Researcher: Our target is subunit F of a V-type ATP synthase from the TACK group of archaea, and the binder is a nanobody.

Target: MRCMSERGSIASSPIAVTDDEILALAFEMIGISSKVLKGRSALIKFFRENENELPHVVFVNERVAEEISDYREDLLRRGKNKPIFAIVPDMEGSRGVRLRELSSLLARALGSEELRF

Starting nanobody: EVQLVESGGGVVQPGGSLRLSCAASGFASHLYDMAWYRQAAGIERELIASIDNPLNINYVDSVKGRFTISRDNSENTMYLQMNSLRAEDTGLYYCAREGSSDNDFDYWGQGTLVTVSS

Folding the sequences together gives this model.
Amino acid sequence: MRCMSERGSIASSPIAVTDDEILALAFEMIGISSKVLKGRSALIKFFRENENELPHVVFVNERVAEEISDYREDLLRRGKNKPIFAIVPDMEGSRGVRLRELSSLLARALGSEELRF
Amino acid sequence: EVQLVESGGGVVQPGGSLRLSCAASGFASHLYDMAWYRQAAGIERELIASIDNPLNINYVDSVKGRFTISRDNSENTMYLQMNSLRAEDTGLYYCAREGSSDNDFDYWGQGTLVTVSS
Repeated sequence: MRCMSERGSIASSPIAVTDDEILALAFEMIGISSKVLKGRSALIKFFRENENELPHVVFVNERVAEEISDYREDLLRRGKNKPIFAIVPDMEGSRGVRLRELSSLLARALGSEELRF
Repeated sequence: EVQLVESGGGVVQPGGSLRLSCAASGFASHLYDMAWYRQAAGIERELIASIDNPLNINYVDSVKGRFTISRDNSENTMYLQMNSLRAEDTGLYYCAREGSSDNDFDYWGQGTLVTVSS
């Protein structure tokens, strides 16, 4: 069986890929399309298979960034200028924080020096 | 608990239309890869449409242009709009969600039956 891809707009809007559904929902509340994905194998597969369709910026949390460290290093070695991975803190305890409060905190962090690249 | 419940199947004449729904619970469906499969009698399930979130929507050639996958995040529901139905589209239609294992959709609904009778 064959699936035909409808590849859309290339890379104008950032996306988030995270292993934490609450964090992903917080990204969605501030207008960043998000995906929940867990496990090193699934993460590496996603990024390698979709490399050409990735936007210029991809937000990931610290755990995901660590899981894909080999892929991130490989991008630099190949001289690729996208995606740039913007690393946000893991949201420990986020289940005890209302989603709106988490989204507000995330929006401020994205506009500040707290991000790591 | 992850649950998927399909609905909207029925009997329709060739050339007709149906809209299938996949109501999700236990997770926010728009954050995951989701797919529609169908199974004709005596045949393996076949993938017909998928959302590779958030990048791509894919269709198999036999349904492209006739079927449209979509979702309503406020209802936590994925849809399959099926137009220009043919006898060959008869089958049991399942929705599925990606799991944590390689390649795979690990969570399945019970299916909803679509019959296209001439």

Where is the site?

Modeller: It spans the target strand from Ser34 to Leu37, nearby loops, and helices carrying Glu21, Leu25, Phe46 and Asn50. Numbering is sequential along each chain, with no antibody scheme. All structures and binding outcomes here are computed, and none has been measured.

Researcher: Call the best design so far the reference. For the first step, does L55Q in CDR2 favour complex formation?

Modeller: It is predicted to disfavour it strongly. Binder Leu55 rests against the target's Phe46 and Asn50, whereas the glutamine variant has no reliable pose. A polar amide probably makes a poor substitute for leucine beside that aromatic ring.

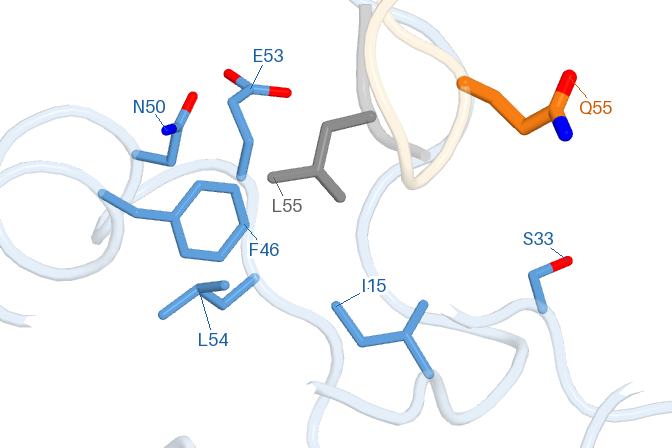
L55Q overlaid on the earlier pose near target Phe46 and Asn50, with the old side chain gray, the new one orange and target residues blue. In every panel, a dashed line is a polar contact in that particular model; the discussion ignores those that don't recur across predictions.

Researcher: Does N53E, also in CDR2, make this a better binder?

Modeller: No, a far worse one in the prediction. Binder Asn53 hydrogen-bonds to the backbone of target Ser34, and its own backbone bonds to target Lys35. Glutamate yields no dependable pose, perhaps because it is too long and charged to lie against this strand.

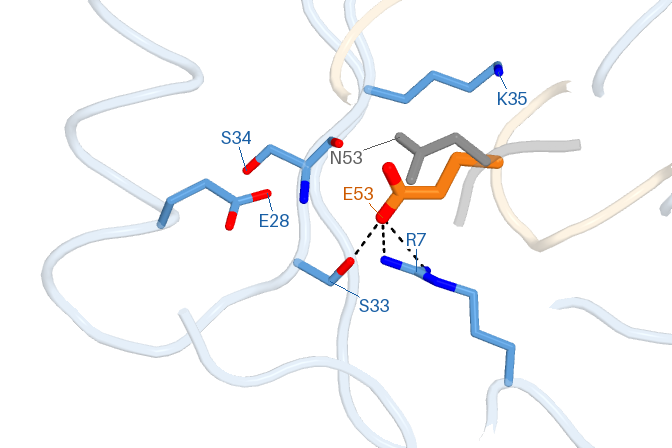
N53E beside target Ser33, Ser34 and Lys35.

Researcher: Is the variant with H30S and P54A worse at binding than the reference?

Modeller: Yes, it is modelled as worse. His30 in CDR1 lies against target Glu28, and Pro54 in CDR2 against target Ile15, Ser33 and Lys35. The variant docks differently: its Ser30 meets target Asp70 and makes a backbone hydrogen bond to target Arg40, while its Ala54 only grazes target Ser41. This step cannot separate the two swaps.

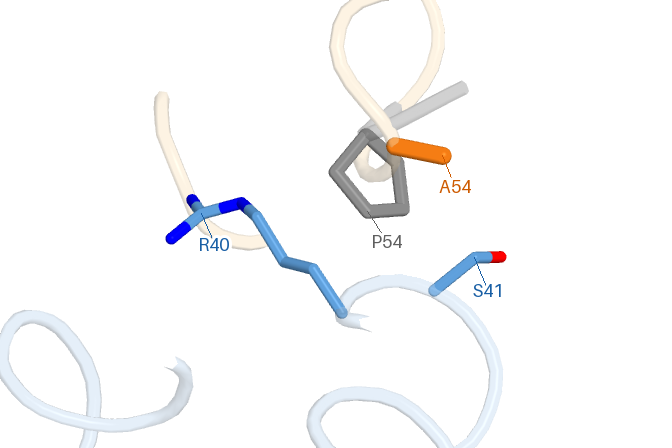
P54A near target Arg40 and Ser41, with the old binder overlaid on the new pose.

Researcher: Does N53T improve binding?

Modeller: Yes, predicted binding improves, and Thr53 enters the reference. It gives up the bond to target Ser34 but keeps its backbone bond to target Lys35 and now nestles against that residue. A short, branched side chain seems to suit the strand. Binder Asn56 also gains a hydrogen bond to target Glu53, and binder Asp102 a contact with target Gly39.

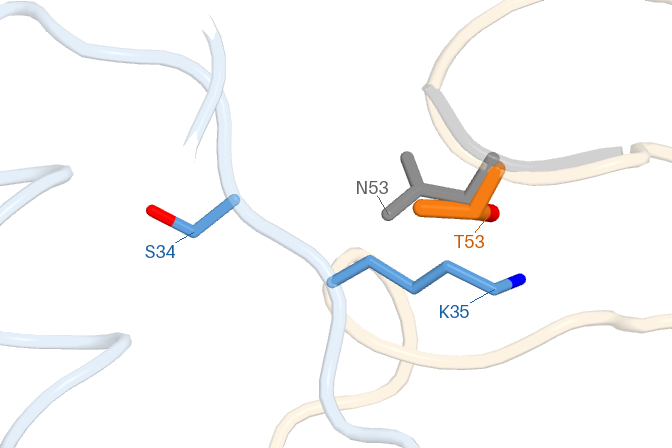
N53T beside target Ser34 and Lys35.

Researcher: In what direction, if any, would D33E with S100K move binding?

Modeller: Sharply downward, by the prediction. Asp33 in CDR1 forms a salt bridge with target Lys35, while Ser100 in CDR3 merely brushes target Leu37 and Lys38. The variant cannot be placed reliably. Longer glutamate might misalign the bridge, or the new lysine might repel target Lys38, but neither effect is isolated.

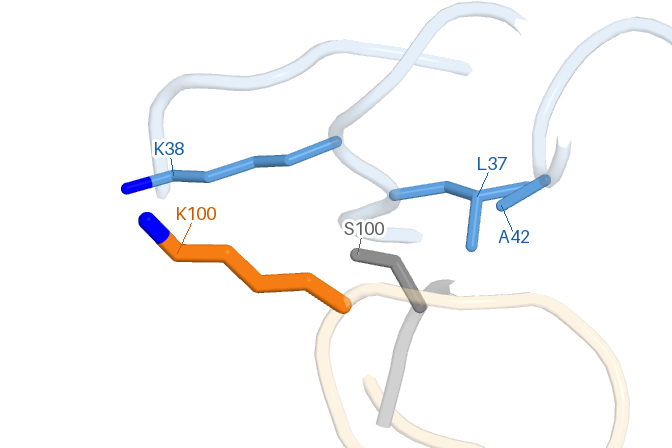
S100K overlaid on the earlier pose near target Leu37, Lys38 and Ala42.

Researcher: Is complex formation favoured or disfavoured by P54A alone?

Modeller: Heavily disfavoured in the model. Proline fits against target Ile15, Ser33 and Lys35, while alanine leaves no trustworthy pose. The ring probably supplies both contact surface and a restraint on the shape of CDR2.

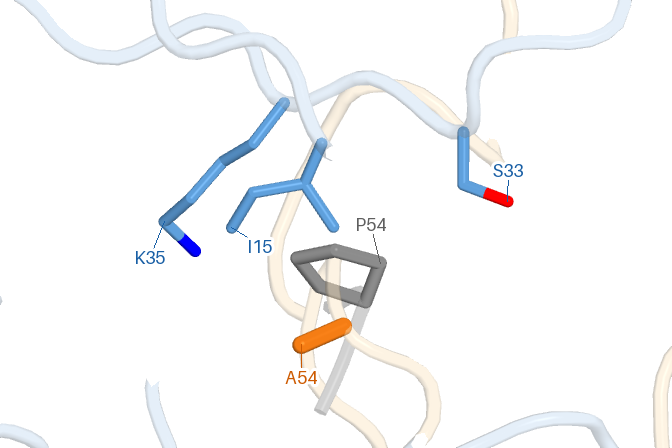
P54A overlaid on the earlier pose near target Ile15, Ser33 and Lys35.

Researcher: Does L55R make the nanobody a better binder?

Modeller: No, it is expected to be a worse one. Leucine's contacts with target Phe46 and Asn50 give way to a glancing touch on target Ile15. The pose moves, and binder Asp102 loses its hydrogen bond to the backbone of target Ser41. A long, charged side chain appears ill suited to leucine's seat.

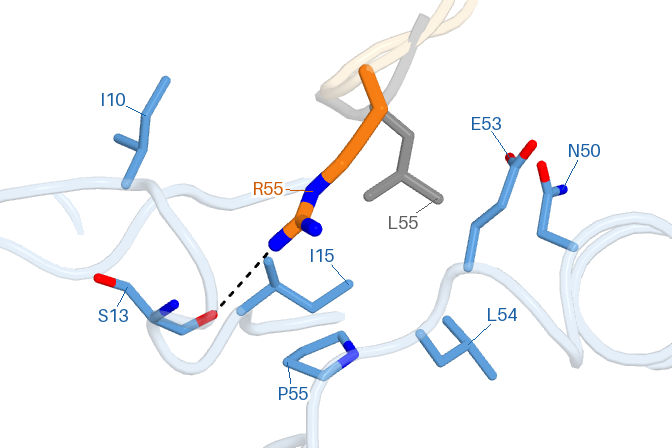
L55R near target Ile15, Asn50 and Glu53.

Researcher: Is the A28P variant, changed in CDR1, worse at binding than the reference?

Modeller: No, it is predicted to be better, and becomes the reference. Alanine makes a backbone hydrogen bond to target Glu21. Proline, which has no backbone NH to donate, instead presses against target Glu21 and Leu25. The pose adjusts and binder Leu31 loses contact with Glu21, so the new packing on the helix plausibly outweighs both losses.

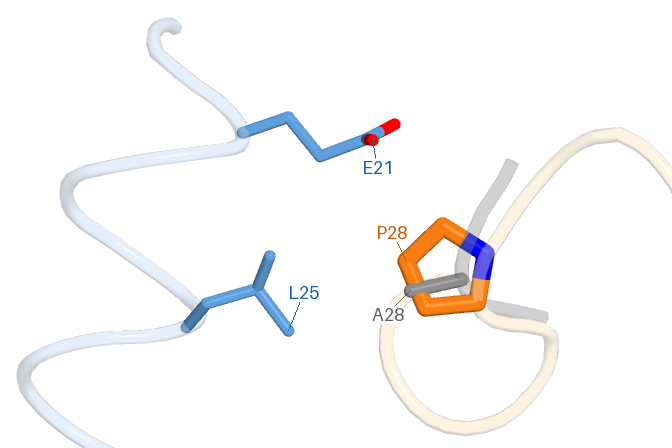
A28P beside target Glu21 and Leu25.

Researcher: Do D52N and N56D together, both in CDR2, improve binding?

Modeller: Yes, computed binding improves, and both are carried forward. Binder position 52 loses a salt bridge with target Lys35 but keeps its hydrogen bond to target Asn50. Position 56 loses its own bond to Asn50 and puts a negative charge near target Glu53. These contacts don't explain the gain, and neither swap can take individual credit.

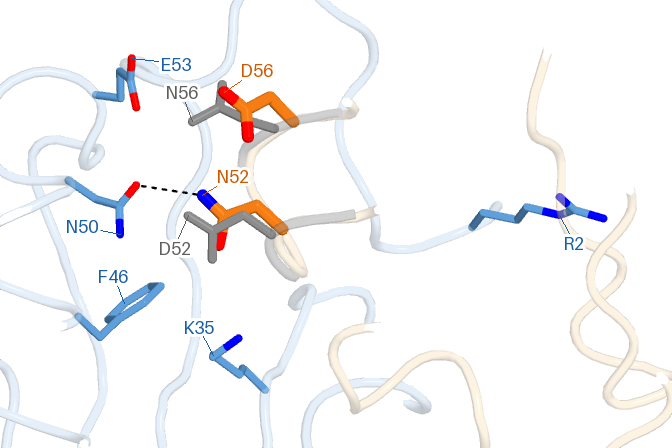
D52N and N56D near target Lys35, Asn50 and Glu53.

Researcher: Which way, if any, would D33L with L55H move binding?

Modeller: Far downward in the model. Leucine cannot replace aspartate's salt bridge to target Lys35, and histidine brings a polar ring to the position facing target Phe46 and Asn50. No convincing pose emerges, and either swap or both could be responsible.

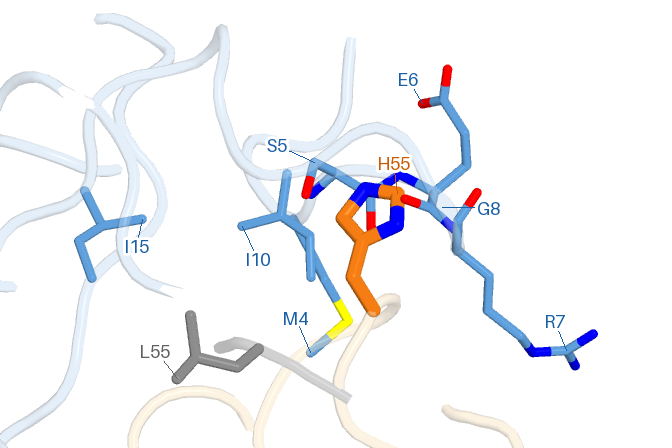
L55H overlaid on the earlier pose near target Met4, Ile10 and Ile15.

Researcher: Does P54L favour or disfavour complex formation?

Modeller: The prediction is that it greatly disfavours it. Proline's fit against target Ile15, Ser33 and Lys35 gives way to an uncertain placement. Since both alanine and leucine fare badly, the ring's geometry probably matters more than hydrophobicity alone.

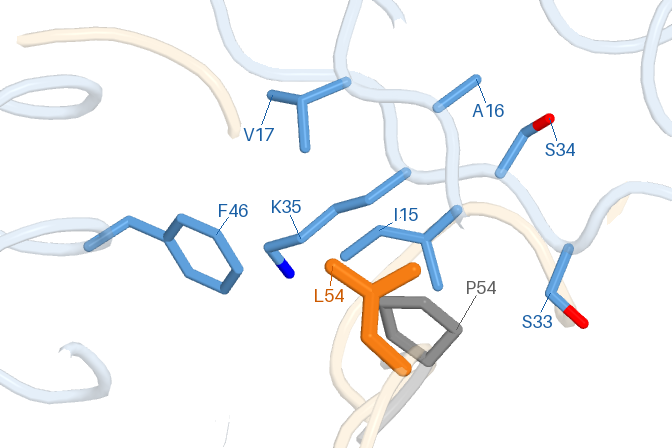
P54L near target Ile15, Ser33, Lys35 and Phe46.

Researcher: Does L55W make a better binder?

Modeller: No, a much worse one, as modelled. Tryptophan retains the contacts with target Phe46 and Asn50 and also reaches target Ile10, Ile15, Leu54 and Pro55. However, binder His30 leaves target Glu28, binder Pro54 leaves target Ser33, and binder Asn52 loses its bond to Asn50. The extra bulk seems to win local contact at the expense of the wider fit.

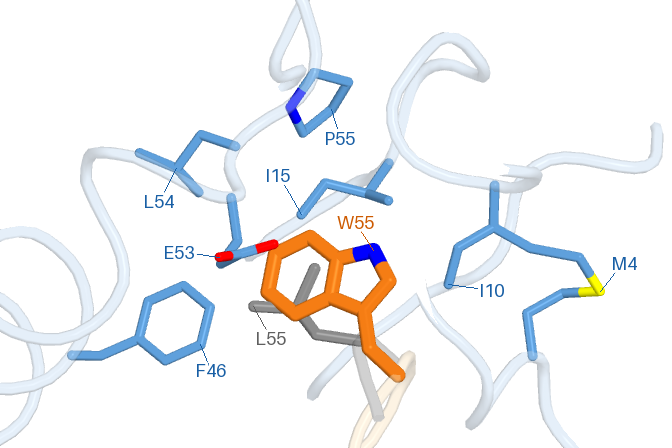
L55W among target Ile10, Ile15, Phe46, Leu54 and Pro55.

Researcher: Is the T53V variant worse at binding than the reference?

Modeller: No, it is computed to be about equivalent, so threonine stays. Valine preserves both the backbone bond and the packing with target Lys35. The side chains have similar shapes, which suggests that threonine's hydroxyl contributes little.

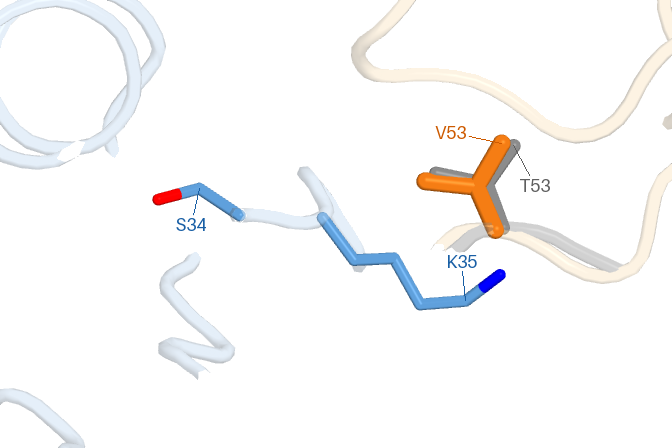
T53V beside target Ser34 and Lys35.

Researcher: Does D56E improve binding?

Modeller: No, it is predicted to be roughly neutral, and aspartate remains. Binder Asp56 sits close to the similarly charged target Glu53, whereas glutamate hardly contacts it. Easing that encounter brings no clear gain, so the repulsion may be minor.

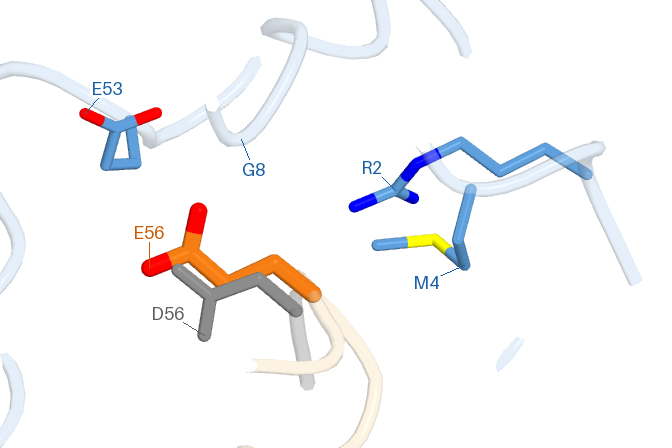
D56E near target Arg2, Met4 and Glu53.

Researcher: In what direction, if any, would L55R move binding in the present reference?

Modeller: Steeply downward, the prediction says. Arginine exchanges leucine's packing against target Phe46 and Asn50 for a hydrogen bond to the backbone of target Ser13. The binder shifts, and its Tyr32 gains packing against target Glu21. But binder Asn52 and Thr53 lose their bonds to target Asn50 and Lys35, and binder Ser101 leaves target Lys38. Arginine thus fares poorly in both backgrounds.

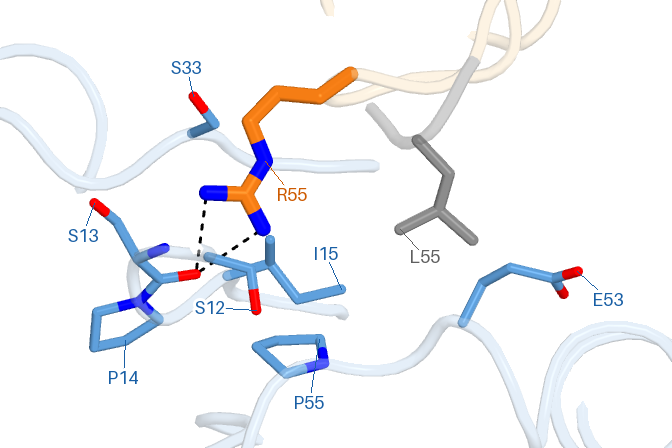
L55R near target Ser13, Ile15 and Glu53.

Researcher: Is complex formation favoured or disfavoured by D33Q?

Modeller: Strongly disfavoured, as computed. Glutamine is longer than aspartate and lacks the charge that pairs with target Lys35, and the variant has no credible pose. This swap stands alone, so it is the clearest sign that binder Asp33 matters, probably through its salt bridge.

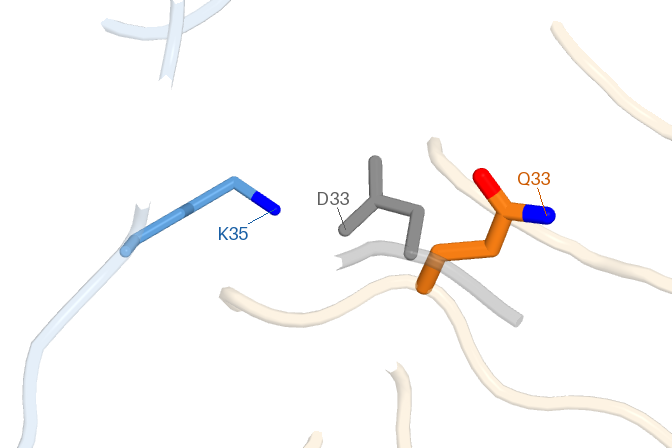
D33Q beside target Lys35.

Researcher: Does S101W in CDR3 make this a better binder?

Modeller: No, its expected binding is about the same, and serine stays. Both side chains lean on target Lys38, and the large ring finds no additional partner.

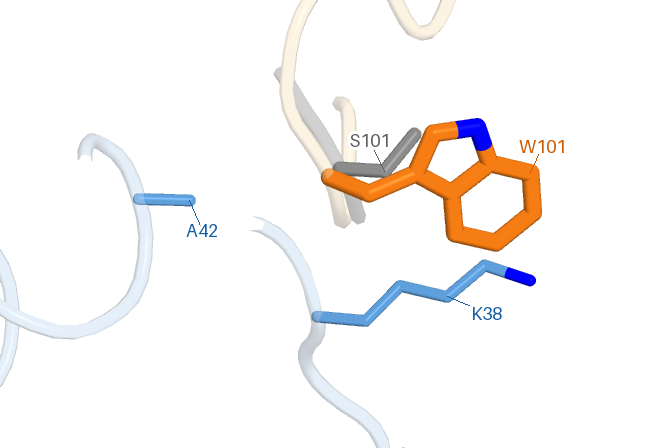
S101W near target Lys38 and Ala42.

Researcher: Which design comes out best overall?

Modeller: The one carrying A28P, D52N, N53T and N56D, which is predicted to bind far better than the start, with a confidently modelled interface.

Final nanobody: EVQLVESGGGVVQPGGSLRLSCAASGFPSHLYDMAWYRQAAGIERELIASINTPLDINYVDSVKGRFTISRDNSENTMYLQMNSLRAEDTGLYYCAREGSSDNDFDYWGQGTLVTVSS

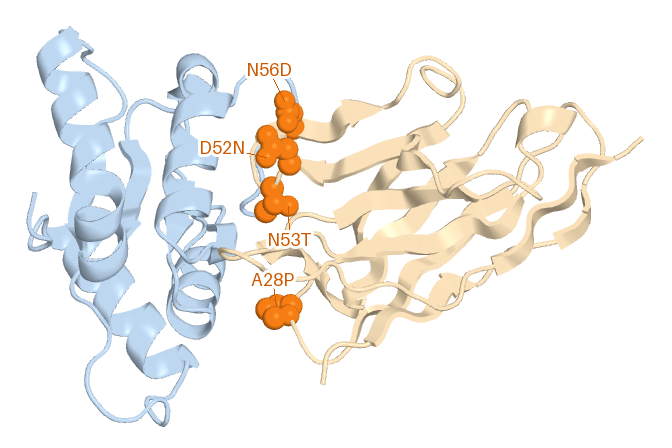
The final complex, with the target pale blue, the binder pale orange and side chains that differ from the start as orange spheres.

Researcher: What does this target want from a binder?

Modeller: The predictions favour a close fit around target Lys35: binder Asp33 for the salt bridge, a small branched threonine or valine at 53, and proline at 54. Against target Phe46 and Asn50, they favour the medium-sized, nonpolar leucine at binder position 55.

In CDR1, they favour Pro28 against target Glu21 and Leu25. Binder Leu31 and Ser100 pair backbones with target Val36 and Lys38, and binder Asp102 bonds to the target backbone from Arg40 to Ala42, though no step isolates these contacts. Binder Asn52 and Asp56 are favoured as a pair, with glutamate tolerated at 56 and tryptophan at 101.

The predictions argue against removing the binder's charge at 33, putting glutamate at 53, replacing its proline at 54, or placing polar, charged or oversized side chains at 55.